Student: The target is a DUF2283 domain-containing protein from Cyanobacteriota: MALTQSIEISRYLNIAKALQTVEQRSCWMMFDAEADVLYINFQNPAQAATDSEVTDDDVVIRYIGDQVIGLTILSVSQR

The starting antibody Fv, numbered sequentially along each chain, is: VH: EVKLVESGGDLVKPGGSLKLSCAASGFDFELFAFSWVRQTPDKRLEWVATIREDADEKYYPDSVKGRFTISRDNAKNTLYLQIDSLKSEDTAIYFCARELDENLFYYWGQGTSVTVSS VL: DIVMTQSPATLSVTPGDRVSLSCRASQTVNAFLHWYQQKSHESPRLLIKFASKLESGIPSRFSGSGSGSDFTLSINSVEPEDVGVYYCQNSYSLPATFGGGTKLEIK

Here is the predicted structure of the unmutated complex.
Amino acid sequence: MALTQSIEISRYLNIAKALQTVEQRSCWMMFDAEADVLYINFQNPAQAATDSEVTDDDVVIRYIGDQVIGLTILSVSQR
Amino acid sequence: EVKLVESGGDLVKPGGSLKLSCAASGFDFELFAFSWVRQTPDKRLEWVATIREDADEKYYPDSVKGRFTISRDNAKNTLYLQIDSLKSEDTAIYFCARELDENLFYYWGQGTSVTVSS
Amino acid sequence: DIVMTQSPATLSVTPGDRVSLSCRASQTVNAFLHWYQQKSHESPRLLIKFASKLESGIPSRFSGSGSGSDFTLSINSVEPEDVGVYYCQNSYSLPATFGGGTKLEIK
């Protein structure tokens, strides 16, 4: 792995555009390239869900009560 | 490369205790929840412990609750399972696993063998 | 606890056969049902997640179907390397429970 790997700011500007429309003011994201999964957690540290569902768009939505606490986005490379 | 390596399995007598370790590398250990899953001699698989990213959040099935304690040391990238009051039914290969989603075991170690016999 | 029941216990087949392995949950697990393969002297390996979603790197001859309480793992043309034990596993609620396994062997 190169220690001086550059950051492509334009890719992160796309994240900024997408965040303009979301209600959540903070989230923690982690991409596991080997598992091809993107984790988005709205609490830090991540908490256990009391309920979950898997959408037709291959997203696991994790809840505590009615509150969404995180998303597990599957098959990232195929999107 | 994600790697999980268990150690500490041994031959012990009923009523004894044992501490298992799982050394992790290749990822940010503190960002993930971990589980222990055991395989008994009849090849059945049984989940026996989970520790969340918040190390105070721990879960166990009734079969081991009160006797097993899962813990983590984020500074050492190591997961532990303390097994007390050992019974013959605790004889198994113990795997550590990193969860992909809650209770979904994607990354597995190679296992460490625990034998409880009188 | 949700009991996972797999059948048959052993399946002896010829390469090229189409096979189906059954897994039934004692109550609904929705789509939170996963399939693992374990070859001799190895750790389990995830094959199919969320009932039907094939894990990356797993051959397309494997497929999963079902929801709720009845699930099937299918191999549309068995290969010699598919020998091993196949487990279904519930992640819908704690305790996470595994089926007893189906041993696949070549005759």

All structures and outcomes here are computed predictions, and real binding may differ.

What happens with VH phenylalanine 32 to tyrosine, tyrosine 59 to isoleucine and leucine 100 to tyrosine?

Tutor: Phe32 rests on target Met30 and Tyr39, and Tyr59 on Ala48. Leu100 meets target Val37, and its backbone hydrogen-bonds to Tyr39. The mutant ranks far below the starting design, our reference. No reliable binding pose emerges, so the cause is unclear.

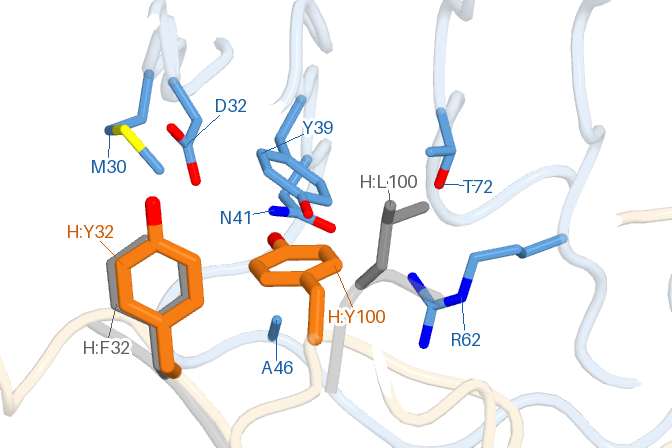
VH leucine 100 to tyrosine and phenylalanine 32 to tyrosine, overlaid on the reference pose near target Met30 and Tyr39, with old side chains gray, new ones orange and target residues blue. These views use one predicted model apiece and draw its polar contacts as dashes; the text counts only contacts that most of the models share.

Student: And VH glutamate 99 to aspartate alone?

Tutor: This CDR-H3 residue only grazes target Tyr39. Predicted binding is sharply reduced, again without a dependable pose. So faint a contact does not explain the loss.

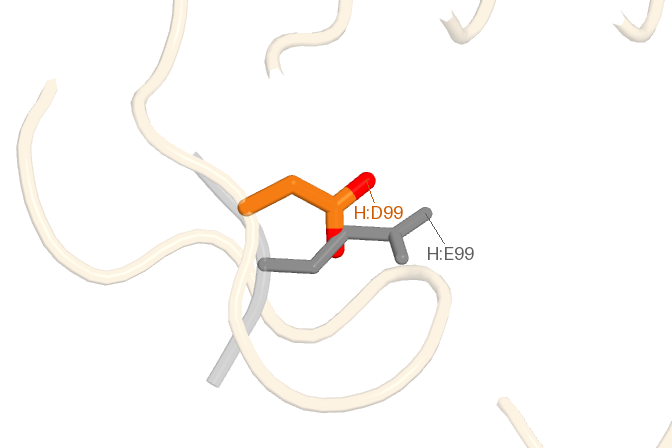
VH glutamate 99 to aspartate, with no target residue near enough to draw.

Student: What about VH glutamate 99 to threonine, leucine 100 to arginine and tyrosine 106 to tryptophan?

Tutor: Glu99 and Leu100 sit by target Tyr39 and Val37, and Tyr106 lies against Ala35. Predicted binding is essentially unchanged. The pose shifts: Thr99 has no lasting contact, Arg100 lies on target Met30 and Tyr39, and Trp106 covers Ala35 and Val37. These gains may offset contacts lost by CDR-H2.

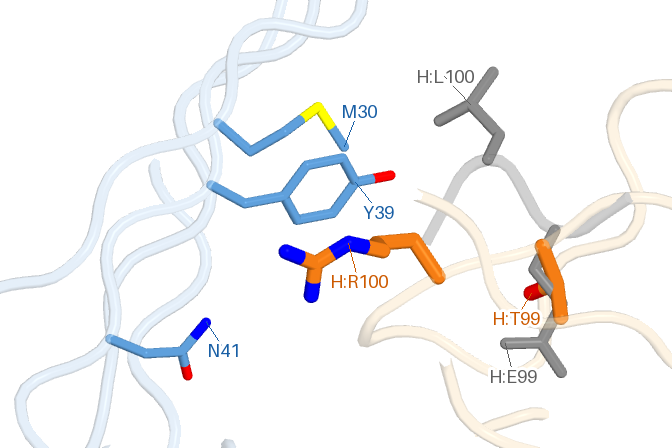
VH leucine 100 to arginine and glutamate 99 to threonine near target Met30 and Tyr39, with the reference overlaid on the new pose.

Student: How about VH phenylalanine 32 to tryptophan and tyrosine 107 to glutamate, with VL lysine 49 to threonine?

Tutor: Phe32 covers target Met30 and Tyr39, Tyr107 hydrogen-bonds to Asp32 and touches Glu34, and Lys49 leans on Leu74. This mutant badly underperforms in silico. Trp32 keeps its partners, but Thr49 loses Leu74, and Glu107 brings negative charge beside target Glu34. Repulsion plausibly contributes.

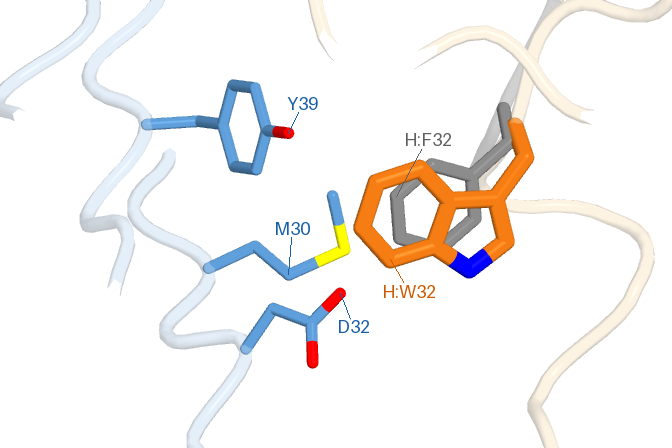
VH phenylalanine 32 to tryptophan beside target Met30, Asp32 and Tyr39.

Student: Suppose we combine VH tyrosine 59 to leucine, VH arginine 98 to lysine and VL phenylalanine 32 to tyrosine.

Tutor: Tyr59 touches target Ala48, Arg98 forms a salt bridge with Asp32, and VL Phe32 lies along Ser52 and Glu53 in a target strand. The combination ranks lower. Lys98 keeps the bridge and Tyr32 hydrogen-bonds to Ser52, but Leu59 loses Ala48, and VH Asp101 leaves the target. No single cause stands out.

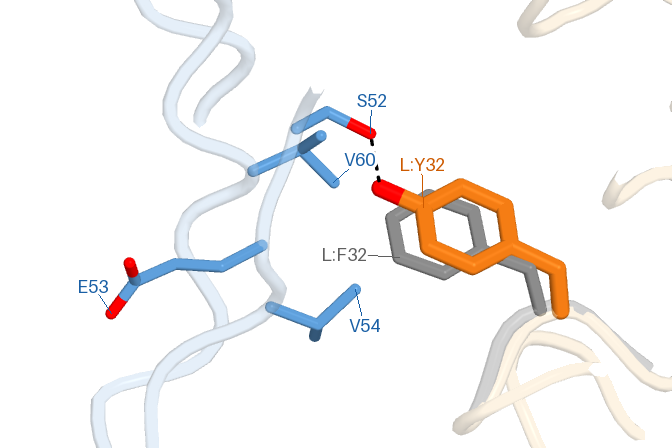
VL phenylalanine 32 to tyrosine near target Ser52, Glu53 and Val54.

Student: And VH arginine 52 to tryptophan, leucine 100 to methionine and aspartate 101 to asparagine?

Tutor: Arg52 touches target Ala48, near the like-charged Arg62. Leu100 meets target Val37, while Asp101 touches Val60 and hydrogen-bonds to Thr72. The set is predicted to weaken binding. Trp52 spreads over target Ala46 to Ala48, Met100 moves onto Met30 and Tyr39, and Asn101 disengages. The shifted pose also costs VH Glu102 its hydrogen bond to target Ala49, so the rearrangement may be responsible.

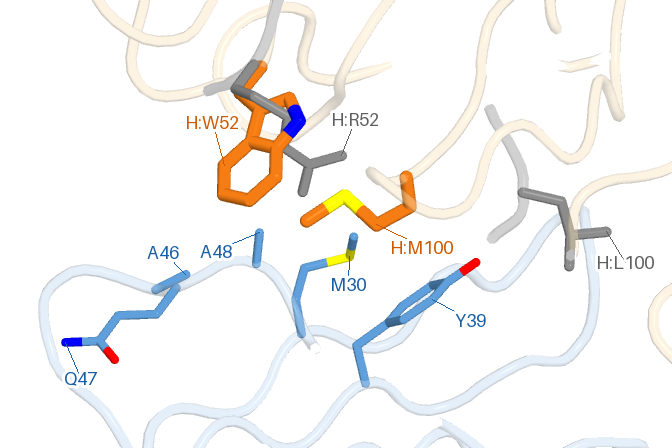
VH leucine 100 to methionine and arginine 52 to tryptophan near target Met30, Tyr39 and Ala48, with the reference overlaid on the new pose.

Student: What do VH leucine 31 to phenylalanine, glutamate 53 to glutamine and glutamate 57 to glutamine do?

Tutor: Leu31 brushes target Met30. In CDR-H2, Glu53 rests on target Ala46, and Glu57 skims Gln47 and Ala48. Predicted binding is improved, and this becomes the reference. Phe31 reaches target Trp28, Met29, Met30 and Tyr39, Gln53 keeps Ala46, and Gln57 hydrogen-bonds to Gln47. A broad ring probably suits that hydrophobic patch, and neutral amides the uncharged loop, though their shares cannot be separated.

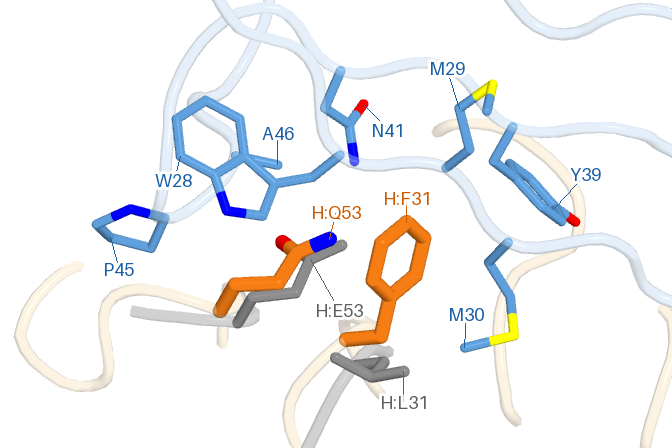
VH leucine 31 to phenylalanine and glutamate 53 to glutamine near target Trp28, Met30, Tyr39 and Ala46.

Student: From there, what about VH arginine 52 to tyrosine, VH glutamate 102 to aspartate and VL tyrosine 92 to arginine?

Tutor: Arg52 hydrogen-bonds to the target's Gln47 backbone, still near Arg62. Glu102 pairs with that arginine and contacts Ala48 and Ala49. Tyr92 has no stable partner. The mutant outperforms the reference in silico and replaces it. Tyr52 lies on target Gln47 and Ala48, Asp102 keeps the Arg62 bridge, and Arg92 gains one with Asp51. VH Asp54 also adds hydrogen bonds to the target loop. Better charge matching is a likely reason.

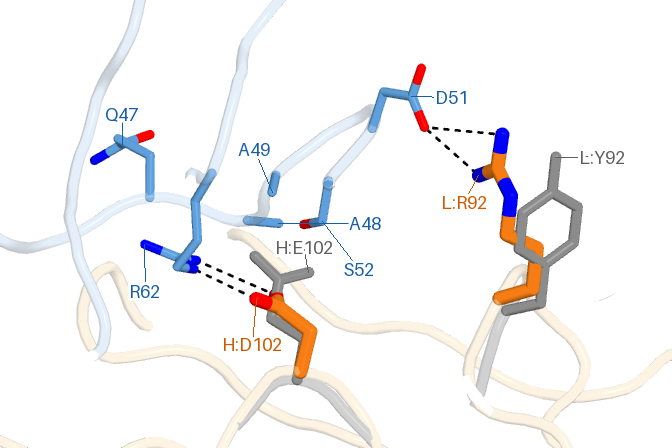
VH glutamate 102 to aspartate and VL tyrosine 92 to arginine near target Ala49, Asp51 and Arg62.

Student: And VH glutamine 53 to arginine, with VL glutamate 55 to glutamine and arginine 92 to glutamine?

Tutor: Gln53 touches target Ala46, Glu55 hardly reaches Ala35, and Arg92 pairs with Asp51. Predicted binding is greatly reduced. Arg53 touches target Pro45 and Ala46 and Gln55 stays marginal, while Gln92 loses Asp51 and VH Asp54 loses its backbone bond to Ala46. The missing salt bridge is a reasonable suspect, though it is not isolated.

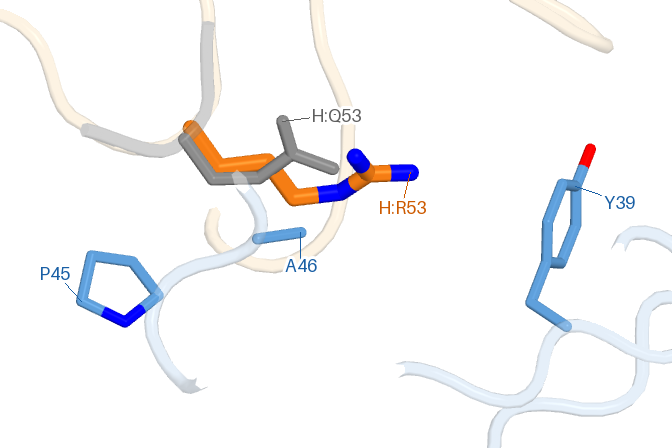
VH glutamine 53 to arginine beside target Pro45 and Ala46.

Student: How about VH tyrosine 52 to valine, with VL phenylalanine 32 to valine and lysine 53 to arginine?

Tutor: Tyr52 covers target Gln47 and Ala48, Phe32 spans Ser52 to Val54, and Lys53 touches Leu74 and pairs with Asp58. This one ranks lower. Arg53 preserves the salt bridge, but Val52 only skims the loop and Val32 retains just target Glu53. Valine is probably too small to replace these rings.

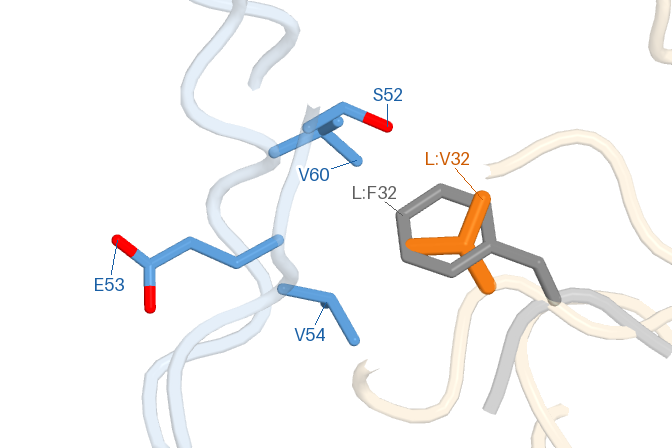
VL phenylalanine 32 to valine near target Ser52, Glu53 and Val54.

Student: What of VH tyrosine 59 to asparagine, VH aspartate 101 to alanine and VL phenylalanine 32 to tyrosine?

Tutor: Tyr59 meets target Ala48, Asp101 contacts Val60 and Thr72, and Phe32 follows Ser52 to Val54. The ranking hardly moves. Asn59 and Ala101 disengage, while Tyr32 hydrogen-bonds to target Ser52 and Glu53. Either the new bonds compensate or the lost contacts matter little.

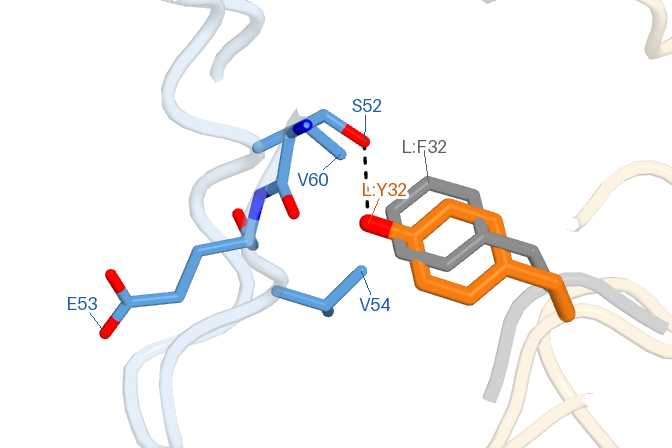
VL phenylalanine 32 to tyrosine alongside target Ser52, Glu53 and Val54.

Student: And VH tyrosine 106 to phenylalanine alone?

Tutor: Tyr106 lies against target Ala35. Predicted binding stays about level. Phe106 makes the same contact, suggesting that the hydroxyl is dispensable here.

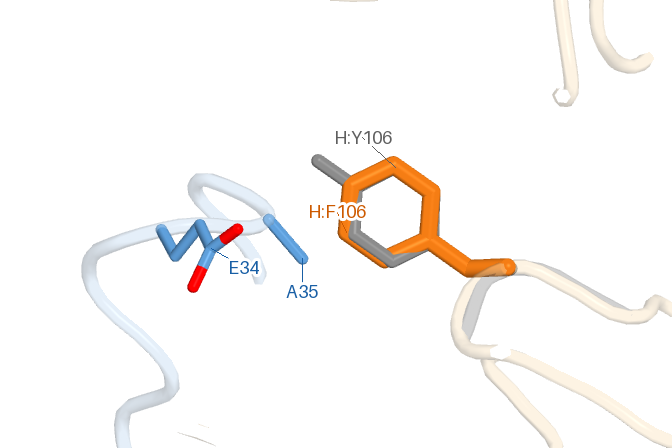
VH tyrosine 106 to phenylalanine near target Glu34 and Ala35.

Student: What about VH aspartate 101 to threonine?

Tutor: Asp101 touches target Val60 and hydrogen-bonds to Thr72. The mutant performs much like the reference in silico. Thr101 only brushes those residues, while VH Asp102 gains a bond to the target's Ala49 backbone. Position 101 appears tolerant.

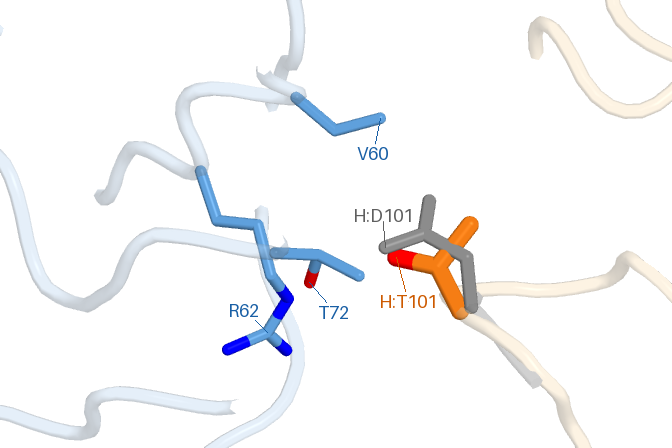
VH aspartate 101 to threonine near target Val60, Arg62 and Thr72.

Student: And VH tyrosine 107 to lysine?

Tutor: Tyr107 hydrogen-bonds to target Asp32 and lies against Glu34. This mutation is predicted to strengthen binding, giving a new reference. Lys107 forms a salt bridge with Glu34, which the VH Val2 backbone now also hydrogen-bonds, although VH Phe31 loses target Trp28. Positive charge likely suits this acidic patch, consistent with the poor showing of the Glu107 mutant.

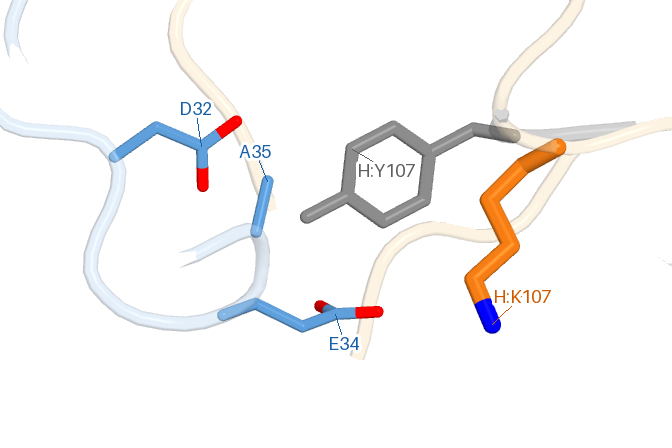
VH tyrosine 107 to lysine near target Asp32, Glu34 and Ala35.

Student: What happens with VH tyrosine 59 to serine, leucine 100 to serine and tyrosine 106 to glutamate?

Tutor: Tyr59 touches target Ala48, Leu100 meets Val37, and Tyr106 rests on Ala35 and hydrogen-bonds to its backbone. The mutant ranks much lower. Ser59 loses contact, Ser100 touches only target Tyr39, and Glu106 sits near the like-charged Asp32. Lost hydrophobic packing and repulsion probably both contribute.

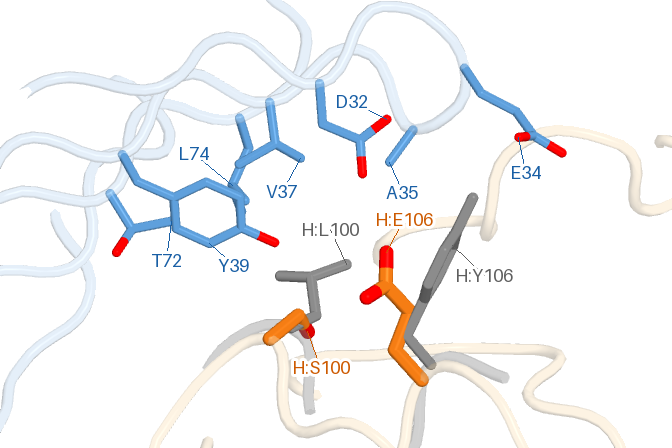
VH leucine 100 to serine and tyrosine 106 to glutamate near target Asp32, Ala35, Val37 and Tyr39.

Student: Which design is best overall?

Tutor: The reference carrying VH Phe31, Tyr52, Gln53, Gln57, Asp102 and Lys107 with VL Arg92. It ranks far above the start, with a confidently predicted interface.

Its sequence is: VH: EVKLVESGGDLVKPGGSLKLSCAASGFDFEFFAFSWVRQTPDKRLEWVATIYQDADQKYYPDSVKGRFTISRDNAKNTLYLQIDSLKSEDTAIYFCARELDDNLFYKWGQGTSVTVSS VL: DIVMTQSPATLSVTPGDRVSLSCRASQTVNAFLHWYQQKSHESPRLLIKFASKLESGIPSRFSGSGSGSDFTLSINSVEPEDVGVYYCQNSRSLPATFGGGTKLEIK

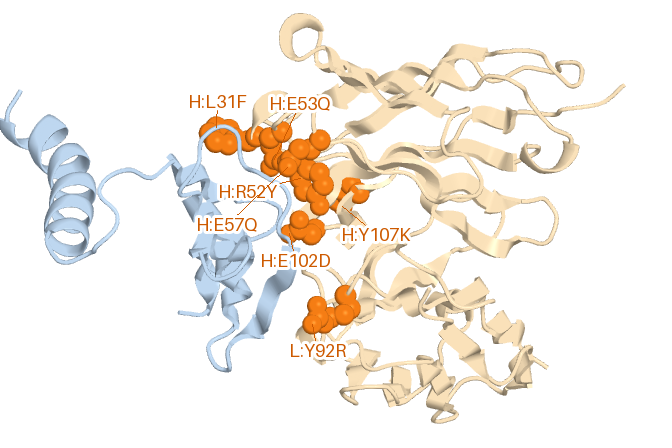
The final complex, with the target pale blue, the binder pale orange and side chains that differ from the start as orange spheres.

Student: So what does this target want from a binder?

Tutor: The predictions favor matched charges: VH Arg98 against target Asp32, VH Lys107 against Glu34, VH Asp102 against Arg62, VL Arg92 against Asp51 and VL Lys53 against Asp58. Of these, only Lys107's benefit is isolated.

They also favor substantial hydrophobic side chains: VH Phe31 and Phe32 at the target's Met30 and Tyr39 patch, VH Leu100 on Val37, a ring at VH 106 on Ala35, and VL Phe32 and Phe50 over Val54 and Val60. The target loop from Pro45 to Ala48 suits VH Tyr52 and the polar Gln53, Asp54 and Gln57. VH 101 allows some freedom.

They disfavor aspartate at VH 99 and, judging from combined mutations, glutamate at VH 106 or 107, losing VL Arg92, and small side chains at VH 52, VH 100 or VL 32.